# Fitting a minibinder to a mixed surface on archease

A protein surface that mixes grease with charge is an awkward thing to bind. Covering its oily side chains pushes water away, which is favorable, but covering the acids beside them is costly unless the binder supplies replacement hydrogen bonds. This site on archease from Nitrososphaerota poses that problem, with aromatic and aliphatic residues set among acids and exposed backbone.

The target sequence: MVVAGGYRFLDHMTDAVIEAYGNTLEEAFVQGARGLVDTMVDISAVRPVTEIKIEAEGHDLESLLFDWLDKVMLLMVSDGVAMSEFSVKIQKQDDDSYSLTGTAKGEKIDLARHHYKVEIKAITYHEMLVRQENDRVTIRFLMDL

The starting design, a 63-residue minibinder: NIIRRILEEAIEIYDEEAAEKREEFWALFKANGGIGNSPEQKKLHREYVKIQFVIYEIEKLLQ

Predicted starting complex, target first:
């Protein structure tokens, strides 16, 4: 909260921002999901023993990214599943929308063994970016904590 | 000019509504013992996602 002769809500002051990258859209989306998990727990402590299917869609790449990250977040914070390995396939549809099919491997969250860090409350579109330049894909997204 | 001001005010209103849905979702999550989603939690989350998308589209118009 900023207070100086007035008052405004500043999401960036209490939020986390991840930038992730790879040579493909799929790799960047995978790395974004890994960053999201690593925000809440120590991803290196998460054993990849149970497979989960995840499907996402979007009207553009940013809305696809939002849907992907939102579903990963909910599996973690709502369903109590931590994930450490991801495989993603992204397809552009005839109407220029996108679909994503993916799998993740992980296990039930154990707050002590996984070294719980912070609660993630939501994904936002604020400052969300998908950029493709010179065979390098970069994504950026902001999480409310 | 007037259209831009209207859109900016709409974003402010939608930001407040999205925050309310997010807070209601997490209040229910805590009240229900944590893990899992009730139908009401799912509805609140869908509403949050829809409002966020509206904000996203309005912000594109202002750029």
């Amino acid at each position: 909260m900023v207070v100086a002769g007035g008052y405004r809500f500043l999401d960036h002051m209490t939020d986390a921002v991840i930038e992730a990258y790879g040579n493909t859209l799929e790799e960047a989306f995978v790395q974004g999901a890994r960053g999201l998990v690593d925000t809440m727990v120590d991803i290196s402590a998460v054993r990849p023993v149970t497979e989960i299917k995840i499907e996402a869609e979007g009207h553009d790449l940013e809305s696809l990214l939002f849907d992907w990250l939102d579903k990963v977040m909910l599996l973690m914070v709502s369903d109590g599943v931590a994930m450490s390995e991801f495989s993603v396939k992204i397809q552009k549809q005839d109407d220029d929308s996108y679909s994503l099919t993916g799998t993740a491997k992980g296990e039930k969250i154990d707050l002590a063994r996984h070294h719980y860090k912070v609660e993630i409350k939501a994904i936002t579109y604020h400052e969300m970016l998908v950029r493709q330049e010179n065979d390098r894909v970069t994504i950026r997204f902001l999480m409310d904590l | 000019n007037i259209i831009r001001r209207i859109l900016e005010e709409a974003i402010e209103i939608y930001d407040e509504e999205a925050a309310e849905k997010r807070e209601e979702f997490w209040a229910l999550f805590k009240a229900n013992g944590g893990i899992g989603n009730s139908p009401e939690q799912k509805k609140l989350h869908r509403e949050y996602v829809k409002i966020q998308f509206v904000i996203y589209e309005i912000e594109k118009l202002l750029q």

All structures and binding effects here are inferred by computation, not observed in an experiment. Each mutant is made from the best design so far, called the parent, and is compared with it. Changes always refer to the binder, which meets the target with two helices and the loop between them.

## The middle of helix 2

The first mutant changes Q to N at position 52 and F to W at position 53. In the parent, Q52 lies against the target's F66, T124 and Y125, while F53 rests on the target's H59 and Y125. This pair likely loses on binding, and by a wide margin. The mutant cannot be placed reliably on the target, so there are no new contacts to read. A shorter amide may fall short, or a larger ring may crowd its neighbors, but the two effects cannot be separated.

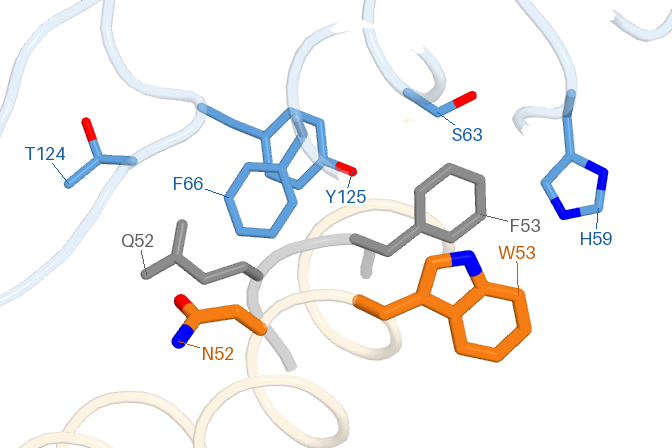
Q to N at position 52 and F to W at position 53 near target H59, S63, F66, T124 and Y125, with old side chains in gray, new ones in orange and target residues in blue. Only one of the repeated predictions is pictured each time, with dashes for its possible hydrogen bonds; the text counts only contacts that most of the models share.

Next comes F to V at position 53 alone, replacing the ring that meets target H59 and Y125. With valine in place, predicted binding is weaker than the parent's. V53 only grazes Y125 and no longer reaches H59. Valine is short and branches next to the backbone, so it probably covers too little here, and it is also a poor helix former.

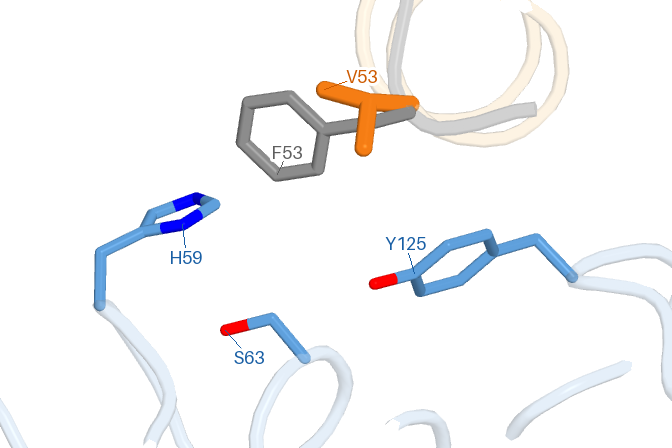
F to V at position 53, with target H59, S63 and Y125.

Another mutant changes Y to L at position 48. The tyrosine sits against the target's A122 and hydrogen-bonds to the backbone of target I123. In the model, this change appears to compromise binding. No dependable docked arrangement emerges. Leucine has no hydroxyl to offer the target's backbone, which is a plausible reason, though the ring's shape may matter too.

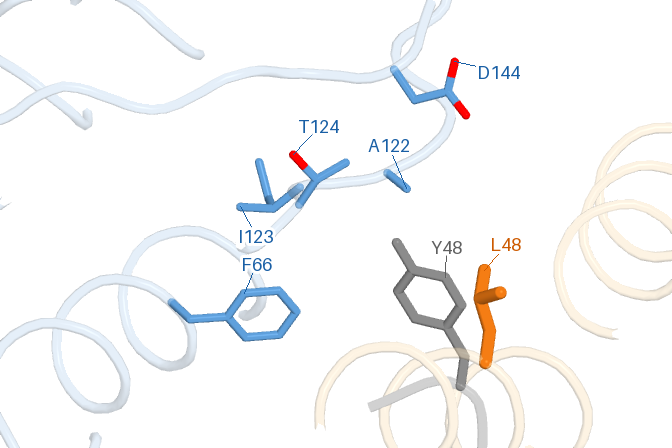
Y to L at position 48, with target F66, A122, I123, T124 and D144.

A helical turn away is H to Y at position 45. The histidine hydrogen-bonds to the target's D70 and nestles against both that acid and L74. The calculations indicate that tyrosine strongly disfavors complex formation. Where this mutant would sit is uncertain. Tyrosine can donate a hydrogen bond, but from much farther out than histidine, so it may be unable to serve D70 in the same space.

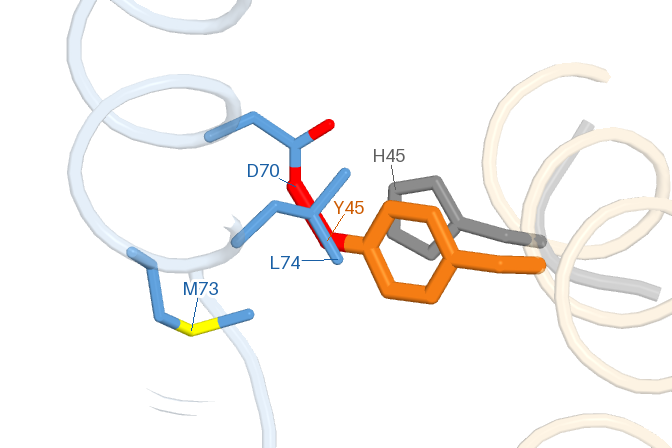
H to Y at position 45, with target D70, M73 and L74.

The following mutant combines H to I at position 45 with Q to F at position 52. These replace the partner of target D70 and the amide lying across target F66, T124 and Y125. Once both are made, the binder is expected to grip far more loosely than the parent. The model settles on no trustworthy complex. Both changes remove hydrogen-bonding groups, which could leave polar target atoms unsatisfied, but neither can be blamed individually.

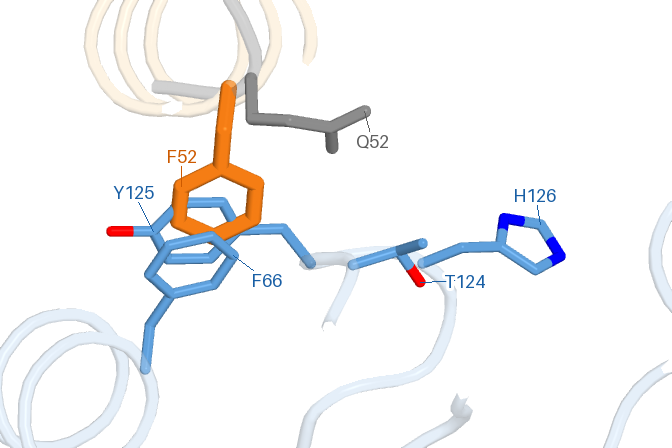
Q to F at position 52, with the mutant laid onto the parent's pose beside target F66, T124, Y125 and H126.

## Around the target's V77 and S78

In the binder's loop, we have G to T at position 34, where the glycine just brushes the target's S78. Of mutant and parent, the mutant is predicted to bind more weakly. T34 makes only glancing contact with target V77, and the binder's N37 loses its hydrogen bond to S78. Glycine permits backbone angles that threonine resists, so the change may reshape the loop.

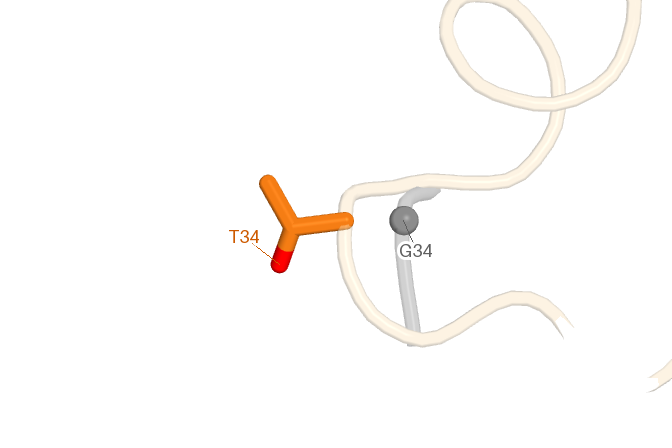
G to T at position 34, with no target residue close enough to be drawn.

The next pair is F to W at position 25, in helix 1, and F to L at position 53. F25 scarcely reaches the target's L74, while F53 rests on target H59 and Y125. Against the parent, this mutant likely wins on binding by a large margin, and both changes are carried forward.

W25 now leans on target V77, while L53 touches H59 and Y125 only lightly. Elsewhere, the binder's W26 gains contact with target E119 and its Y56 with target H59. At target S78, the binder's G36 gains a backbone hydrogen bond as N37 loses its own. The larger ring may fill space near V77, or leucine may let helix 2 settle differently. Neither change is tested alone, so the credit stays with the pair.

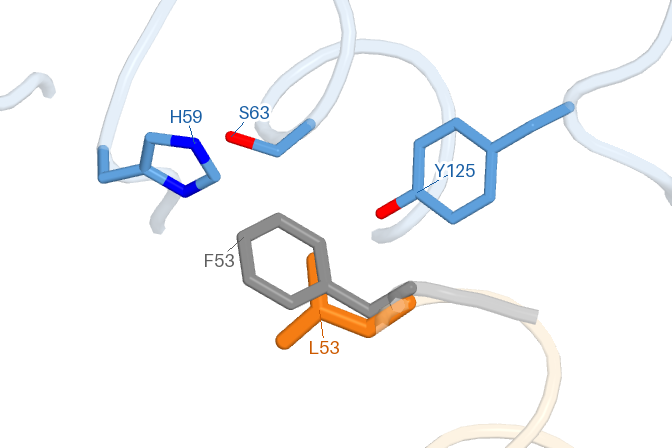
F to L at position 53, with target H59, S63 and Y125.

## Facing the acids D70 and D60

On this new parent, one mutant changes H to F at position 45, where the histidine still bonds to target D70 and touches L74. With phenylalanine there, predicted binding is much weaker. The mutant has no well-defined place on the target. Phenylalanine keeps a flat ring but has no hydrogen-bond donor, which suggests that a ring alone is not enough beside this acid.

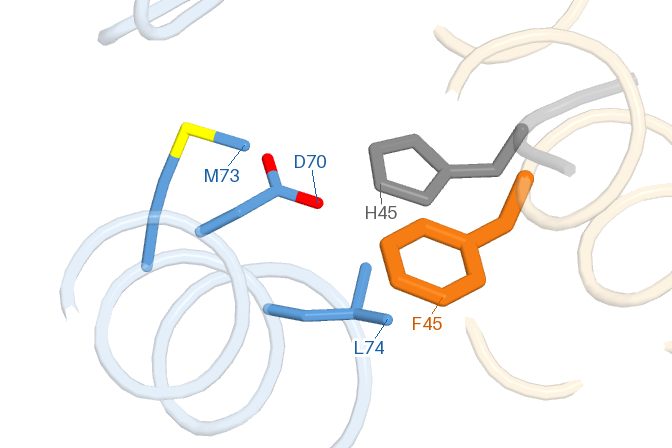
H to F at position 45, with target D70, M73 and L74.

Then H to Y at position 45 is paired with L to M at position 53. The old residues provide the bond to target D70 and a light touch on target H59 and Y125, respectively. Together, the changes appear to compromise modelled binding severely. The docking is again too uncertain to interpret. Tyrosine alone had a similar effect on the earlier parent, so this says little about methionine.

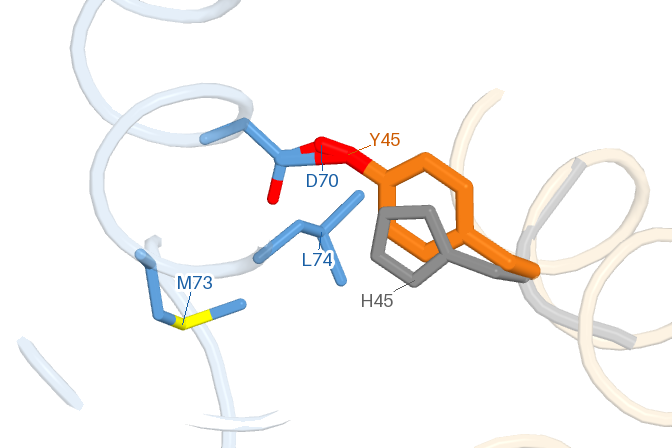
H to Y at position 45, with target D70, M73 and L74.

Farther along helix 2 is K to N at position 60. The binder's K60 forms a salt bridge with the target's D60, which happens to share its number. The calculations indicate that asparagine disfavors complex formation. N60 keeps no stable contact with the target, probably because it has neither the reach nor the positive charge of lysine.

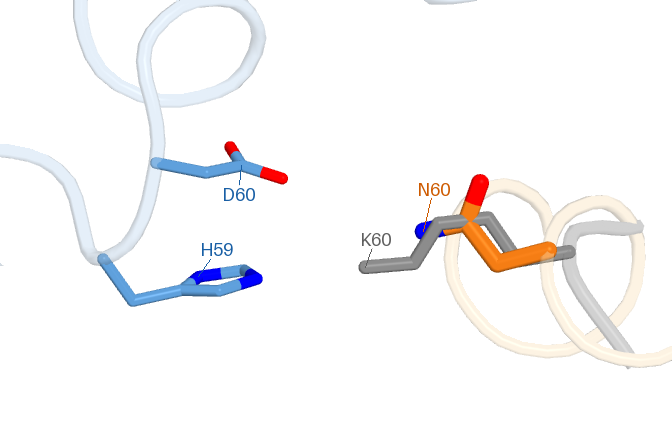
K to N at binder position 60, with target H59 and D60.

## The loop and the target's strands

Back in the loop, a mutant changes N to I at position 37. In the current parent, this asparagine only skims the target's S78 and D79. With isoleucine, the binder is expected to hold on more loosely. I37 does sit against S78, and the binder's Y56 gains a hydrogen bond to target E62. However, G36 loses its backbone bond to S78, W25 leaves target V77, and H45 fits less closely against target D70. One closer contact seems to come at the expense of the wider fit.

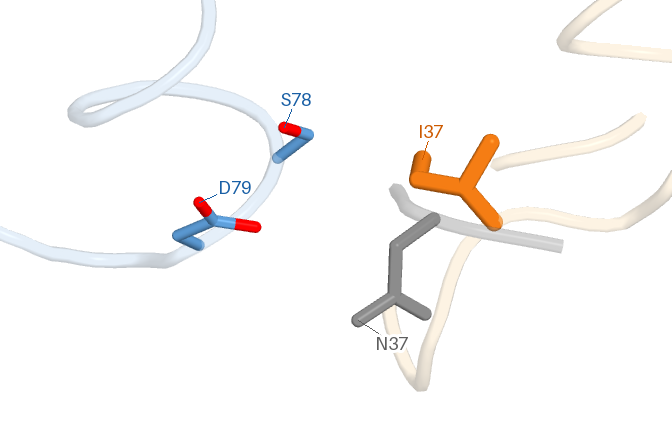
N to I at position 37, with target S78 and D79.

Next are R to Y at position 22 and L to V at position 53. R22, in helix 1, lies along the target's K121, A122 and D144 and forms a salt bridge with D144. L53 lightly touches target H59 and Y125. Set beside the parent, this mutant is predicted to bind far more weakly.

Y22 keeps the same neighbors but trades the salt bridge for a hydrogen bond. V53 only grazes Y125, and the binder's K60 loses its salt bridge to target D60. Losing these charge pairs could well be costly, but valine at position 53 was unfavorable earlier too, so tyrosine's share is unclear.

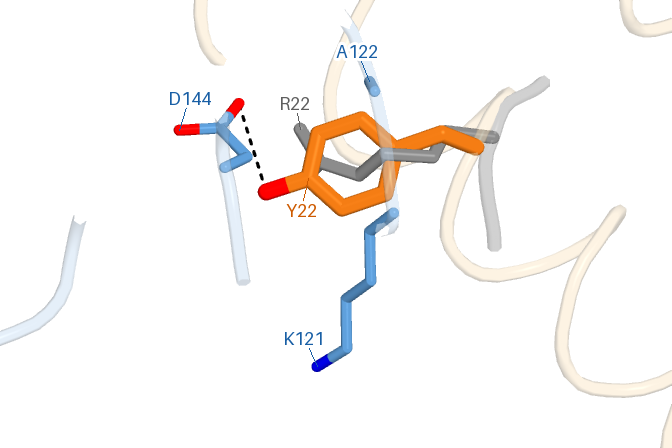
R to Y at position 22, with target K121, A122 and D144.

## Along helix 2, from D70 to Y125 and H126

Another mutant changes H to L at position 45, the residue that bonds to target D70 and touches L74. Against the parent, leucine likely loses heavily on binding. The model offers no convincing complex. Leucine suits a helix and could suit L74, but it cannot hydrogen-bond to D70. The results at this position suggest a need for both a donor and histidine's compact shape.

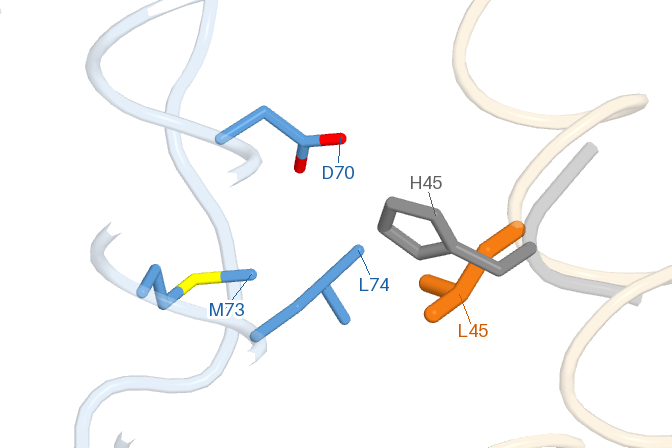
H to L at position 45, with target D70, M73 and L74.

Now consider Y to H at position 56. The tyrosine contacts the target's H59, D60, E62 and Y125, with a hydrogen bond to D60. With histidine in place, predicted binding is stronger, and this mutant becomes the parent. H56 keeps the bond to D60 and the contacts with E62 and Y125, though it gives up H59, and the binder's E57 now sits near the like-charged D60. These contacts do not explain the gain. Perhaps a smaller, more polar ring fits better between acids.

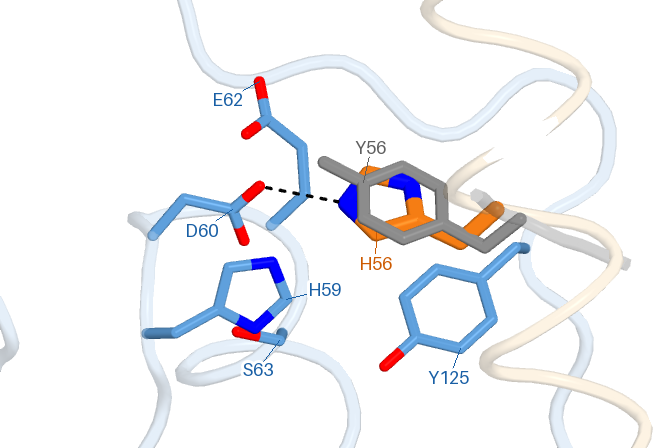
Y to H at position 56, with target H59, D60, E62, S63 and Y125.

One turn along is E to L at binder position 59, where the glutamate makes only faint contact with the target's Y125 and H126. In the model, leucine appears to boost binding, and it is carried forward. L59 settles against both rings. A hydrophobic side chain can probably cover them without the cost of pulling water off a carboxylate.

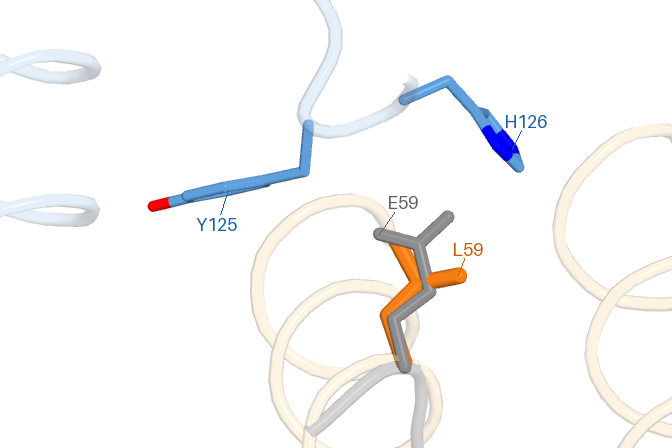
E to L at binder position 59, with target Y125 and H126.

Across in helix 1 is D to H at position 15. In the parent, the aspartate lies against the target's H126 and hydrogen-bonds to it. The calculations indicate that histidine disfavors complex formation. H15 finds no lasting contact, and the binder's L59 loses H126. R22 exchanges its salt bridge to target D144 for a bond to the backbone of target K121, while H45 fits less closely against target D70. The small acid may hold H126 where leucine can meet it.

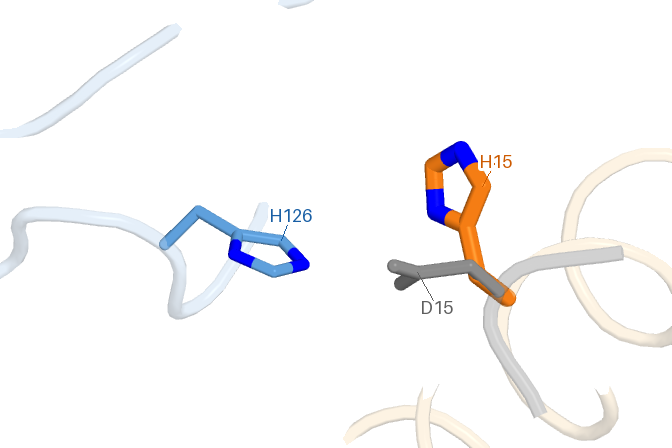
D to H at position 15, with target H126.

## The whole interface

The best design carries F to W at position 25, F to L at position 53, Y to H at position 56 and E to L at position 59. It is predicted to bind far better than the starting design, with a confidently modelled interface.

Its sequence: NIIRRILEEAIEIYDEEAAEKREEWWALFKANGGIGNSPEQKKLHREYVKIQLVIHEILKLLQ

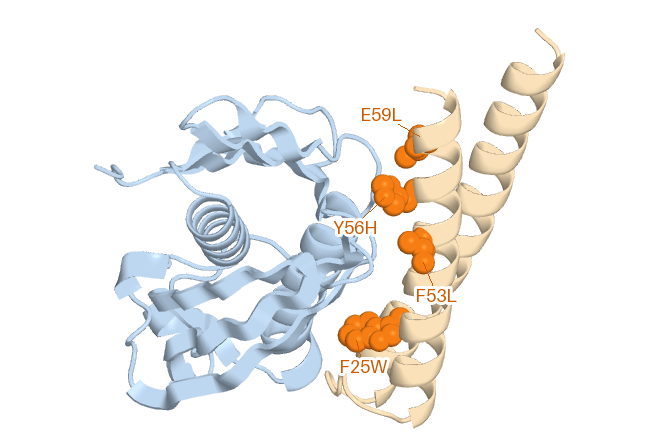
The final complex, with the target in pale blue, the binder in pale orange and side chains that differ from the start as orange spheres.

The predictions favor a binder that gives this target's polar groups well-placed partners. That means histidine at 45 for target D70, histidine at 56 and lysine at 60 for target D60, and aspartate at 15 for target H126. Tyrosine at 48 reaches the target's backbone, as do W26, G36 and Q52 in the final model. R22 pairs with target D144, although neither it nor Q52 is tested alone.

Hydrophobic side chains are favored in selected places: leucine at 59 over target Y125 and H126, and tryptophan at 25 together with leucine at 53. The binder's W26 and V49 also cover target V77 and F66, respectively. The predictions argue against valine at 53, against threonine at 34 or isoleucine at 37 in the loop, and most consistently against swapping the histidine at 45 for a larger or oilier residue.